The starting design is a 76-residue minibinder that lays two helices against a helical face of a Tsi6 domain-containing protein from Pseudomonas.

Target sequence: MLLPGAEVKGLDHEECLALIECAEDAQDQLMSLLALLVSAERKRPSPNDSLISEWNDLLQLSIDLEIALPGSDVSTYEKTIAIFRSESSKLERQIGLHYKSSEDGI

Starting binder sequence: SKIERDIYRFLIKENAKIILALQKIKDDLNAEIDKIESEEEREEDKEKVRKPIDPIIDKLLDIVITLSILLEPAKQ

A model of the two together, with the target as the first chain:
């Protein structure tokens, strides 16, 4: 039985598709940052396995959250998007702290 | 552009699943090595088993992670 969605029951399917795309974009950003961080840490002379393990746990969480999205309601999508965005923001700070501020054409 | 995003997302998710599977295999193998208990099992003996296996798994991880990074420009 589908949850009708309280105050957002009026969302049409096109609005739901826009929400799905937003979750996809947020997930893509998070997974891209995770791949960058793991790659950079593995290339260091003495890689920190605890950091790599933490980032792999986030990668697994990202996959688990996305797998749970089909058939869920709007509230679940919005919570998941918020998680992806919050974790991405934390990782962006880690990139700046760990690997210098050398940016090549952002 | 939507087709390119769909292809990118599929490849990134498949790469992520491979990365996690390889990491689980590595962790499970090392855990089994650590659990081996015999009169002859010392850290040096465990390292003899780890030494040939860990570099292979690490090379596979490097390849798949590199593929994930290289896919980033295609998400446009």
């Amino acid at each position: 039985m589908l949850l009708p969605g309280a105050e957002v029951k009026g969302l049409d399917h096109e609005e739901c598709l826009a929400l799905i795309e937003c979750a996809e974009d947020a997930q893509d950003q998070l997974m891209s940052l995770l791949a960058l961080l793991v790659s950079a840490e593995r290339k260091r002379p003495s890689p920190n396995d605890s950091l790599i393990s933490e980032w792999n746990d986030l990668l697994q969480l990202s996959i688990d959250l996305e797998i749970a999205l089909p058939g869920s309601d709007v509230s679940t999508y919005e919570k998941t998007i918020a998680i992806f965005r919050s974790e991405s923001s934390k990782l962006e700070r880690q990139i700046g702290l760990h690997y210098k501020s050398s940016e090549d054409g952002i | 552009s939507k087709i390119e995003r769909d292809i990118y997302r599929f490849l990134i998710k498949e790469n992520a699943k491979i990365i996690l599977a390889l990491q689980k295999i590595k962790d499970d193998l090392n855990a089994e090595i650590d659990k081996i208990e015999s009169e002859e099992e010392r850290e040096e003996d465990k390292e003899k088993v780890r030494k040939p296996i860990d570099p292979i798994i690490d090379k596979l991880l490097d390849i798949v992670i590199t593929l994930s990074i290289l896919l980033e420009p295609a998400k446009q």

On the binder's first helix, Arg5, Arg9 and Lys13 pair with target carboxylates, while Ala16 and Leu20 rest near target Leu59. On its second, Asp58 and Asp62 meet target Arg42, and Ile65 and Ile69 cover target Ser39, Ala35 and Leu36. All structures and binding effects described here are computed estimates that only experiment could confirm.

Each mutant is built on, and compared with, the reference, meaning the best design so far. Changed residues always belong to the binder, and changes are carried forward only where stated.

The first mutant has phenylalanine in place of Arg9, which engages target Glu24, Gln27 and Asp28, and histidine in place of Lys13, which pairs with target Glu66. These changes render the binder far less potent in the prediction. No reliable pose emerges, plausibly because two positive charges are withdrawn from an acidic surface.

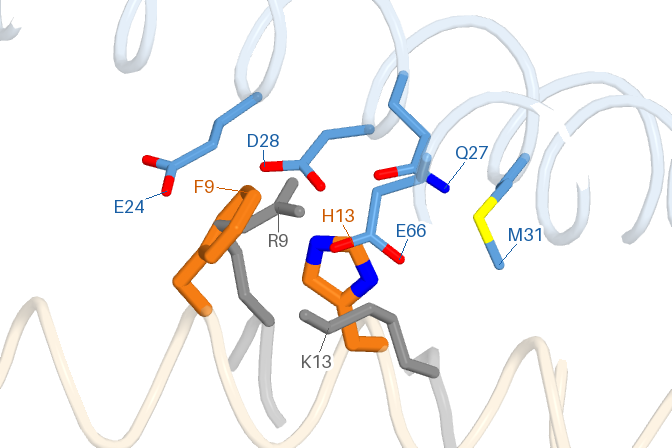
Phe9 and His13 overlaid on the earlier pose near target Glu24, Asp28 and Glu66, with old side chains gray, new ones orange and target residues blue. Each close-up shows one of several predicted models, with close polar atoms joined by dashes; only those that persist from model to model count as bonds in the text.

With methionine in place of Tyr8, which has no lasting contact, and asparagine in place of Asp62, which pairs with target Arg42, the target is expected to find a much looser partner. The model cannot place this binder with confidence. The lost salt bridge may contribute, although the two changes cannot be separated.

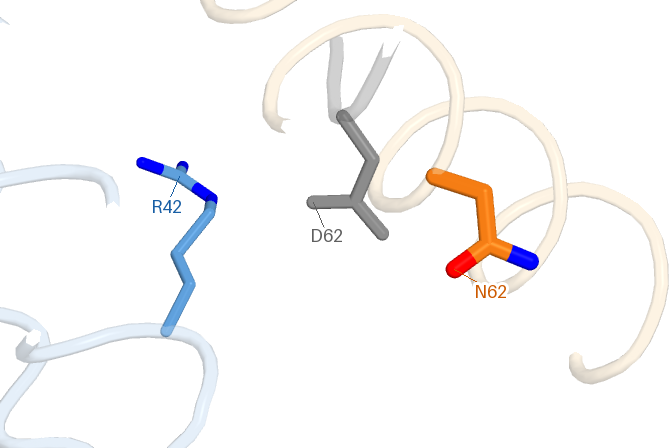
Asparagine in place of Asp62, with target Arg42.

Arginine in place of Lys2 alters a first-helix position with no stable hold on the target. Following this change, the target is predicted to be bound better than by the reference. Arg2 forms salt bridges with target Glu21 and Glu24, and binder Arg5 gains contact with Glu21. The long reach and broad guanidinium group of arginine probably suit these clustered carboxylates. This mutant becomes the reference.

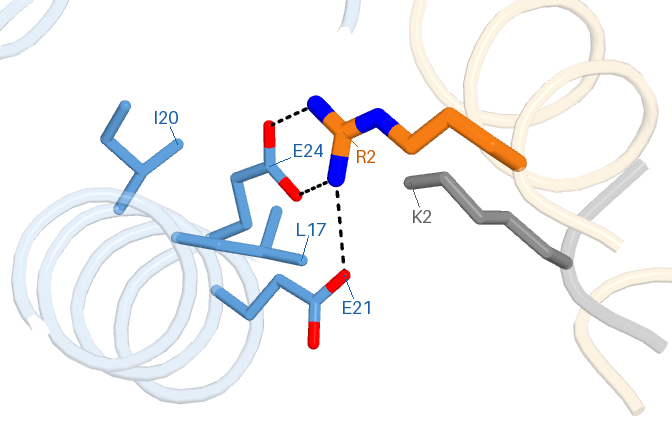
Arginine in place of Lys2, near target Glu21 and Glu24.

Alanine in place of Glu43 and lysine in place of Pro73 alter two second-helix residues that make no steady target contact. Swapping them in leaves a stronger predicted binder, and both are kept. Neither new residue engages the target, but binder Arg5 trades target Glu21 for Asp28, and binder Lys17 settles against target Ile63. The contacts do not explain the gain directly, though removing a proline may steady the helix.

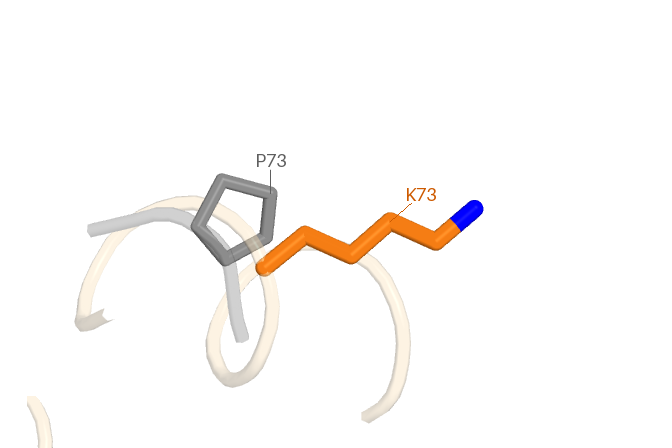
Lysine in place of Pro73, with no target residue close enough to draw.

The next mutant has asparagine in place of Leu20, which rests on target Asn56, Leu59 and Gln60, and leucine in place of Glu72, which lies against target Ser32. Computed affinity is reduced. Asn20 offers only a hydrogen bond to Gln60, while Leu72 contacts both Ser32 and Asp28. The polar bond is probably a poor exchange for leucine's nonpolar packing.

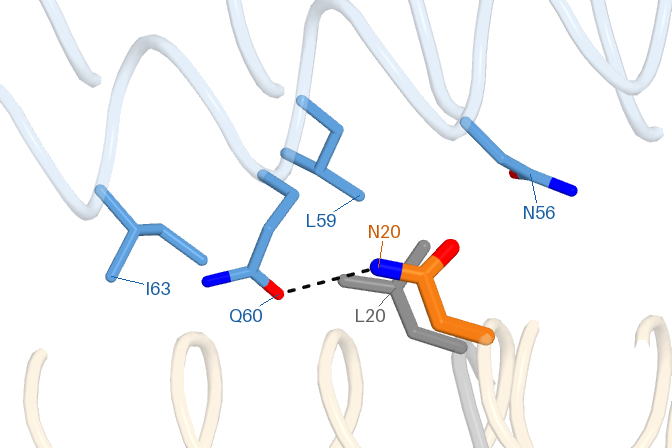
Asparagine in place of Leu20, near target Asn56, Leu59 and Gln60.

Asparagine in place of Ser68, a second-helix residue without a regular partner, renders the binder much less potent in the model. Asn68 merely grazes target Ala35, which does little to explain the loss. A larger polar group may be hard to accommodate here.

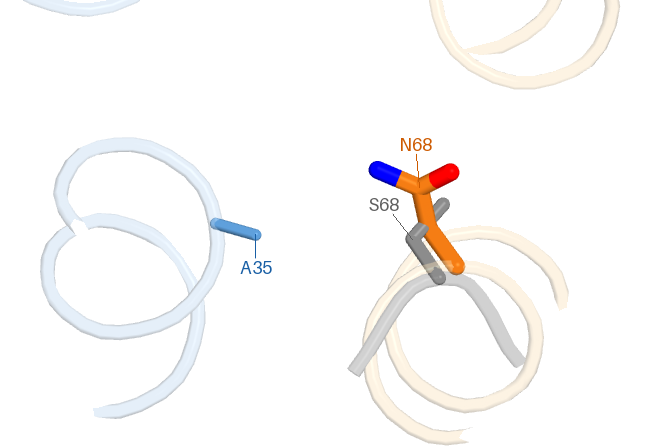
Asparagine in place of Ser68, with target Ala35.

If leucine is engineered in place of Arg2, which bridges target Glu21 and Glu24, and glycine in place of Ala16, which touches target Leu59, the target is predicted to find a far looser partner. The pose becomes uncertain. Either change could be responsible, since leucine cannot pair with carboxylates and glycine gives up both packing and helix stability.

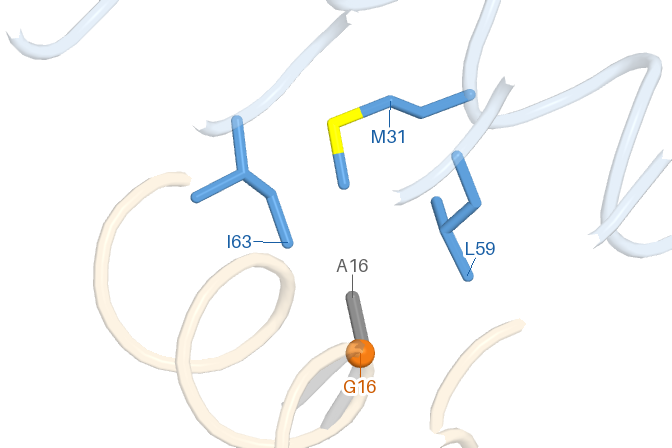
Glycine in place of Ala16, overlaid on the earlier pose near target Met31, Leu59 and Ile63.

Valine in place of Ile12, which brushes target Met31, is combined with asparagine in place of Asp62, a partner of target Arg42. Following these changes, the target is expected to be bound worse than by the reference. Val12 still only brushes Met31, and Asn62 holds Arg42 by a hydrogen bond. Both mutants carrying Asn62 fall short, suggesting that the charge matters in this pose, although neither tests it alone.

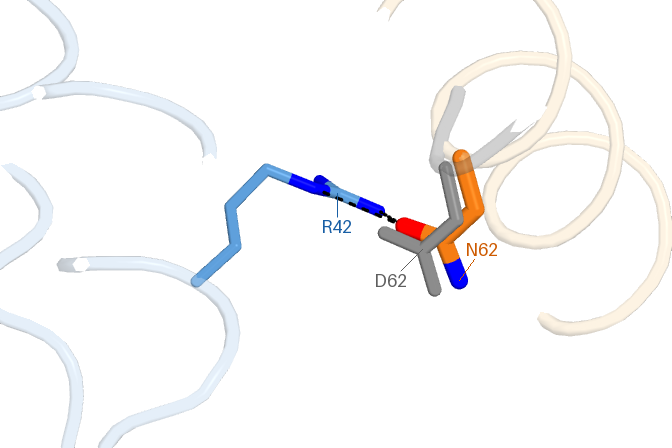
Asparagine in place of Asp62, beside target Arg42.

Swapping in histidine in place of Asn15, which has no steady contact, and proline in place of Ile69, which covers target Ala35 and Leu36, leaves a much weaker predicted binder. Neither new residue engages the target. Proline forfeits the packing and probably distorts the second helix, consistent with binder Glu72 leaving target Ser32.

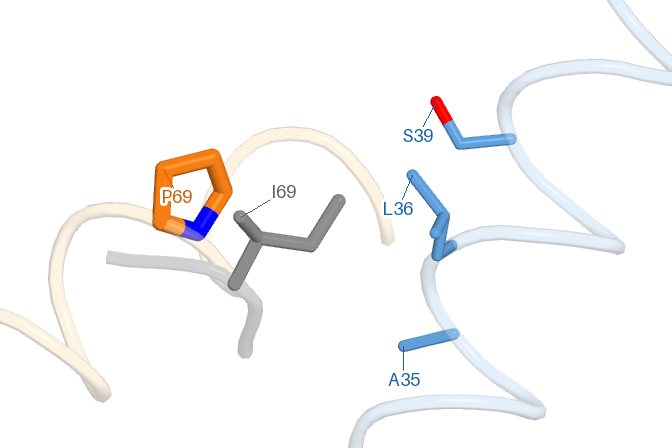
Proline in place of Ile69, near target Ala35, Leu36 and Ser39.

Another mutant has serine in place of Leu20, which sits on target Asn56, Leu59 and Gln60, and leucine in place of Ile69, which sits on target Ala35 and Leu36. Modelled affinity is greatly reduced. Leu69 preserves both contacts, whereas Ser20 scarcely reaches Gln60, so the lost packing at position 20 is the likelier cause.

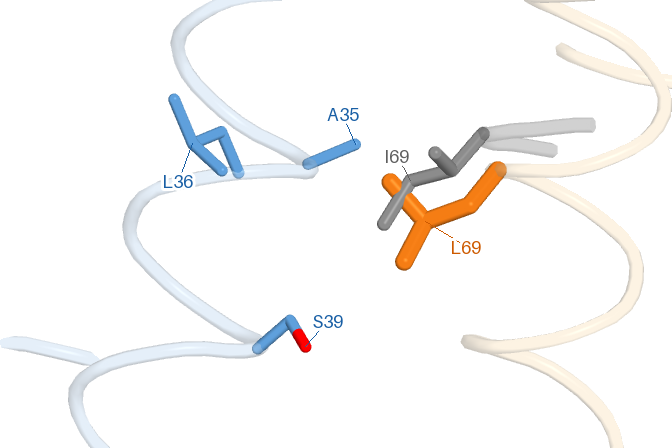
Leucine in place of Ile69, near target Ala35, Leu36 and Ser39.

Lysine in place of Arg5 and isoleucine in place of Arg9 remove two arginines that together pair with target Glu24, Asp25 and Asp28. The changes render the binder far less potent in the calculation. Lys5 only skims Asp25 and Ile9 only skims Asp28. The salt bridges from both positions are gone, and one retained positive charge apparently cannot compensate.

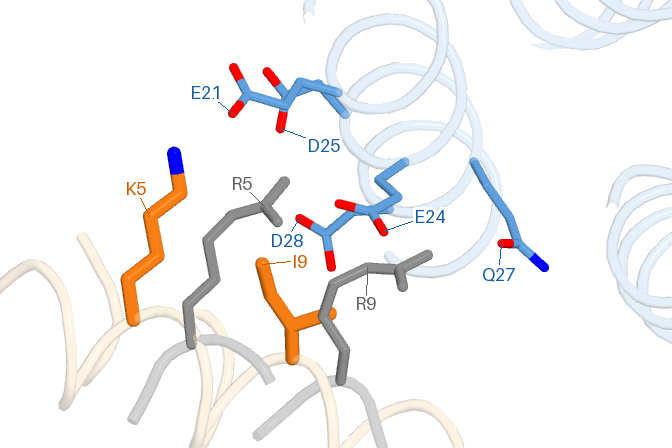
Lysine in place of Arg5 and isoleucine in place of Arg9, facing target Glu24, Asp25 and Asp28.

With glycine in place of Arg9, which engages target Glu24, Gln27 and Asp28, and serine in place of Asp62, which pairs with target Arg42, the target is expected to find a much looser partner. No dependable pose is found, perhaps because each helix loses a charged anchor.

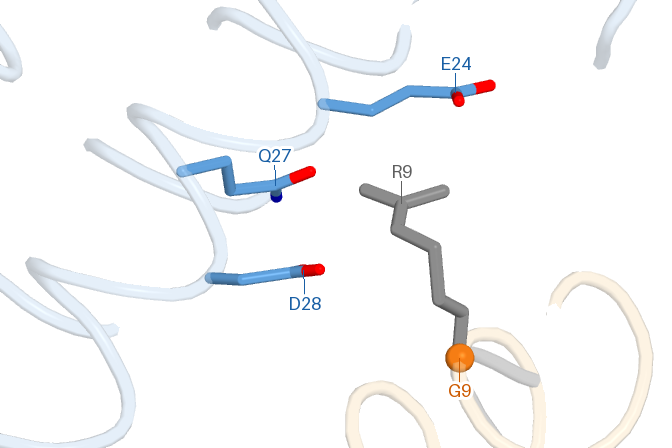
Glycine in place of Arg9, overlaid on the earlier pose near target Glu24, Gln27 and Asp28.

Alanine in place of Lys13, which lies along target Met31 and pairs with Glu66, accompanies isoleucine in place of Leu61, which rests on target Arg42. Following these changes, the target is predicted to be bound far worse than by the reference. Ile61 keeps its contact but Ala13 has none. The loss therefore probably reflects lysine's double role, packing through its carbon chain and pairing through its amine.

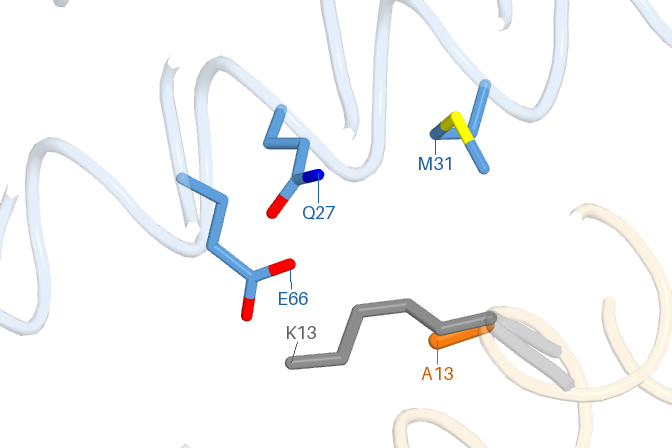
Alanine in place of Lys13, near target Met31 and Glu66.

Leucine in place of Ala16, which touches target Leu59, comes with alanine in place of Ile18, which has no steady contact. Swapping them in leaves a far stronger predicted binder, which becomes the reference. Leu16 spans target Met31 and Leu59, and the pose shifts. Binder Ile12 now packs against Met31, Arg9 adds target Asp25, and Asp54 hydrogen-bonds to target Arg42 through the backbone, while Arg5 gives up its salt bridges. Better filling of the hydrophobic patch is a plausible cause, although a contribution from Ala18 cannot be excluded.

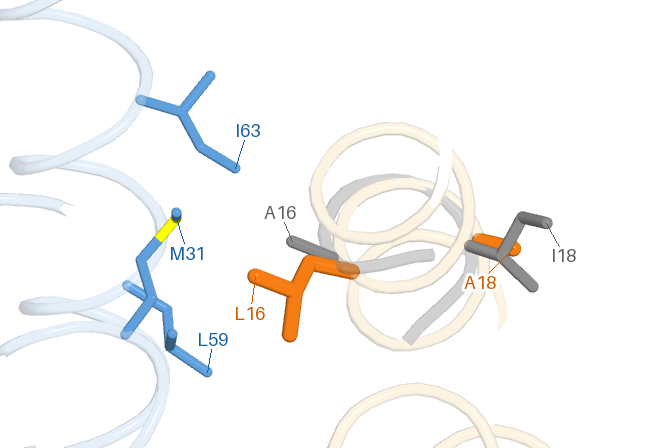
Leucine in place of Ala16 and alanine in place of Ile18, with target Met31, Leu59 and Ile63.

Glutamine is then tried in place of Arg5, which now only grazes target Glu21. Predicted affinity is essentially unchanged, and the reference stands. Gln5 has no lasting contact, and binder Ile12 loosens from target Met31. In the shifted pose, Arg5 apparently has little to lose.

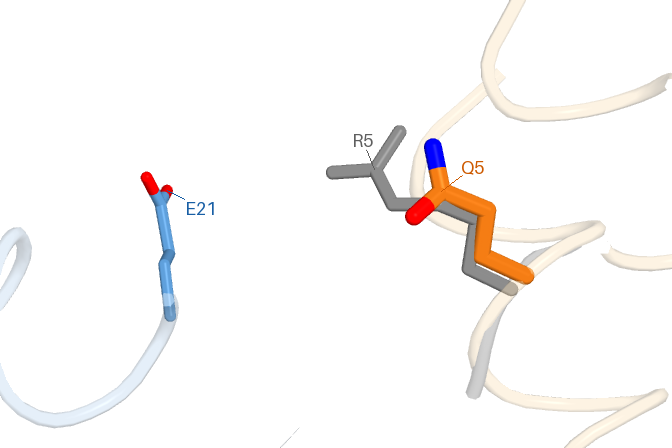
Glutamine in place of Arg5, near target Glu21.

Tyrosine in place of Leu20, which contacts target Asn56, Leu59 and Gln60, renders the binder less potent in the model. Tyr20 keeps Asn56 and Gln60 but misses Leu59. Asparagine and serine miss it too, suggesting that this position needs an aliphatic shape that fits against Leu59 and that bulk alone is insufficient.

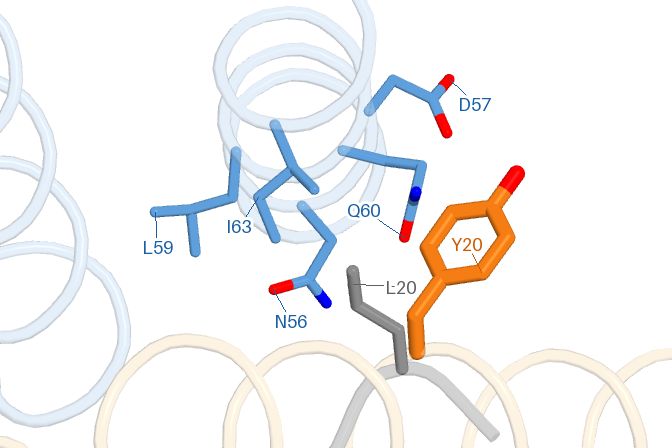
Tyrosine in place of Leu20, near target Asn56, Leu59 and Gln60.

If asparagine is engineered in place of Asp54, which holds target Arg42 by a salt bridge and a backbone hydrogen bond, and lysine in place of Leu71, which lies against target Asp28, the target is predicted to find a far looser partner. The model settles on no trustworthy pose. Neutralizing Asp54 may release Arg42, but the effect of Lys71 cannot be separated from it.

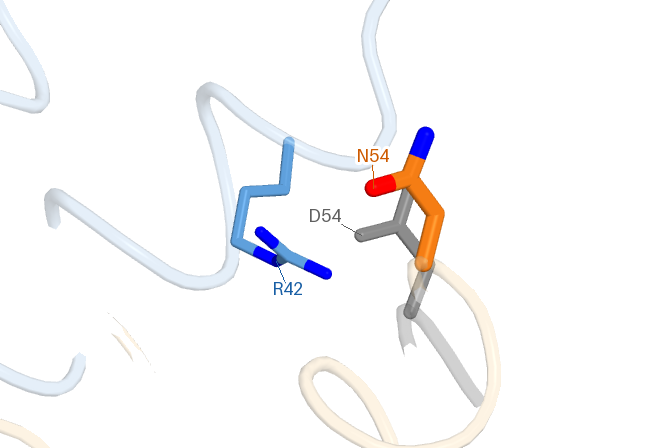
Asparagine in place of Asp54, overlaid on the earlier pose beside target Arg42.

The best design overall carries Arg2, Leu16, Ala18, Ala43 and Lys73. It has a confidently modelled interface and is predicted to bind far better than the starting design.

Final binder sequence: SRIERDIYRFLIKENLKAILALQKIKDDLNAEIDKIESEEERAEDKEKVRKPIDPIIDKLLDIVITLSILLEKAKQ

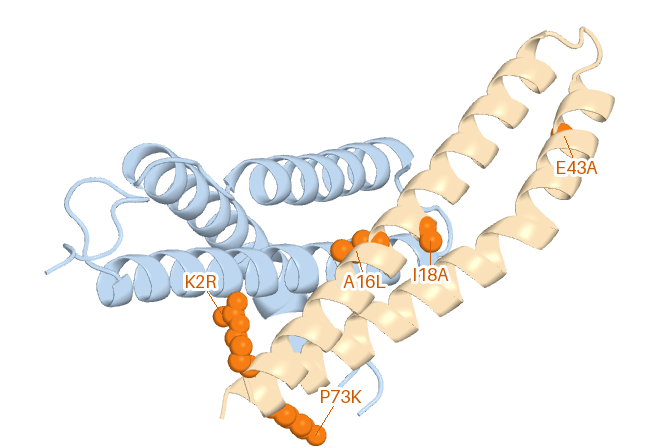
The whole final complex, with the target pale blue, the binder pale orange and side chains that differ from the start as orange spheres.

The predictions favor a binder with a nonpolar center flanked by complementary charges. The target's acidic stretch of Glu21, Glu24, Asp25 and Asp28 is best met by arginines at binder positions 2 and 9, supported by Lys75, while binder Lys13 serves target Met31 and Glu66. Position 5 appears tolerant in the final pose. The target surface around Met31 and Leu59 favors aliphatic side chains, here Ile12, Leu16 and Leu20. On the second helix, Leu61 and Ile65 cover the target from Ala35 to Ser39, and target Arg42 calls for carboxylates, supplied in the final pose by Asp54 and Asp58.

The predictions disfavor polar or aromatic residues at position 20 and asparagine at 68. On the evidence of paired changes, they also argue against removing the charges at 2, 9 and 13, neutralizing the aspartates that face target Arg42, and placing glycine or proline within the contacting helices.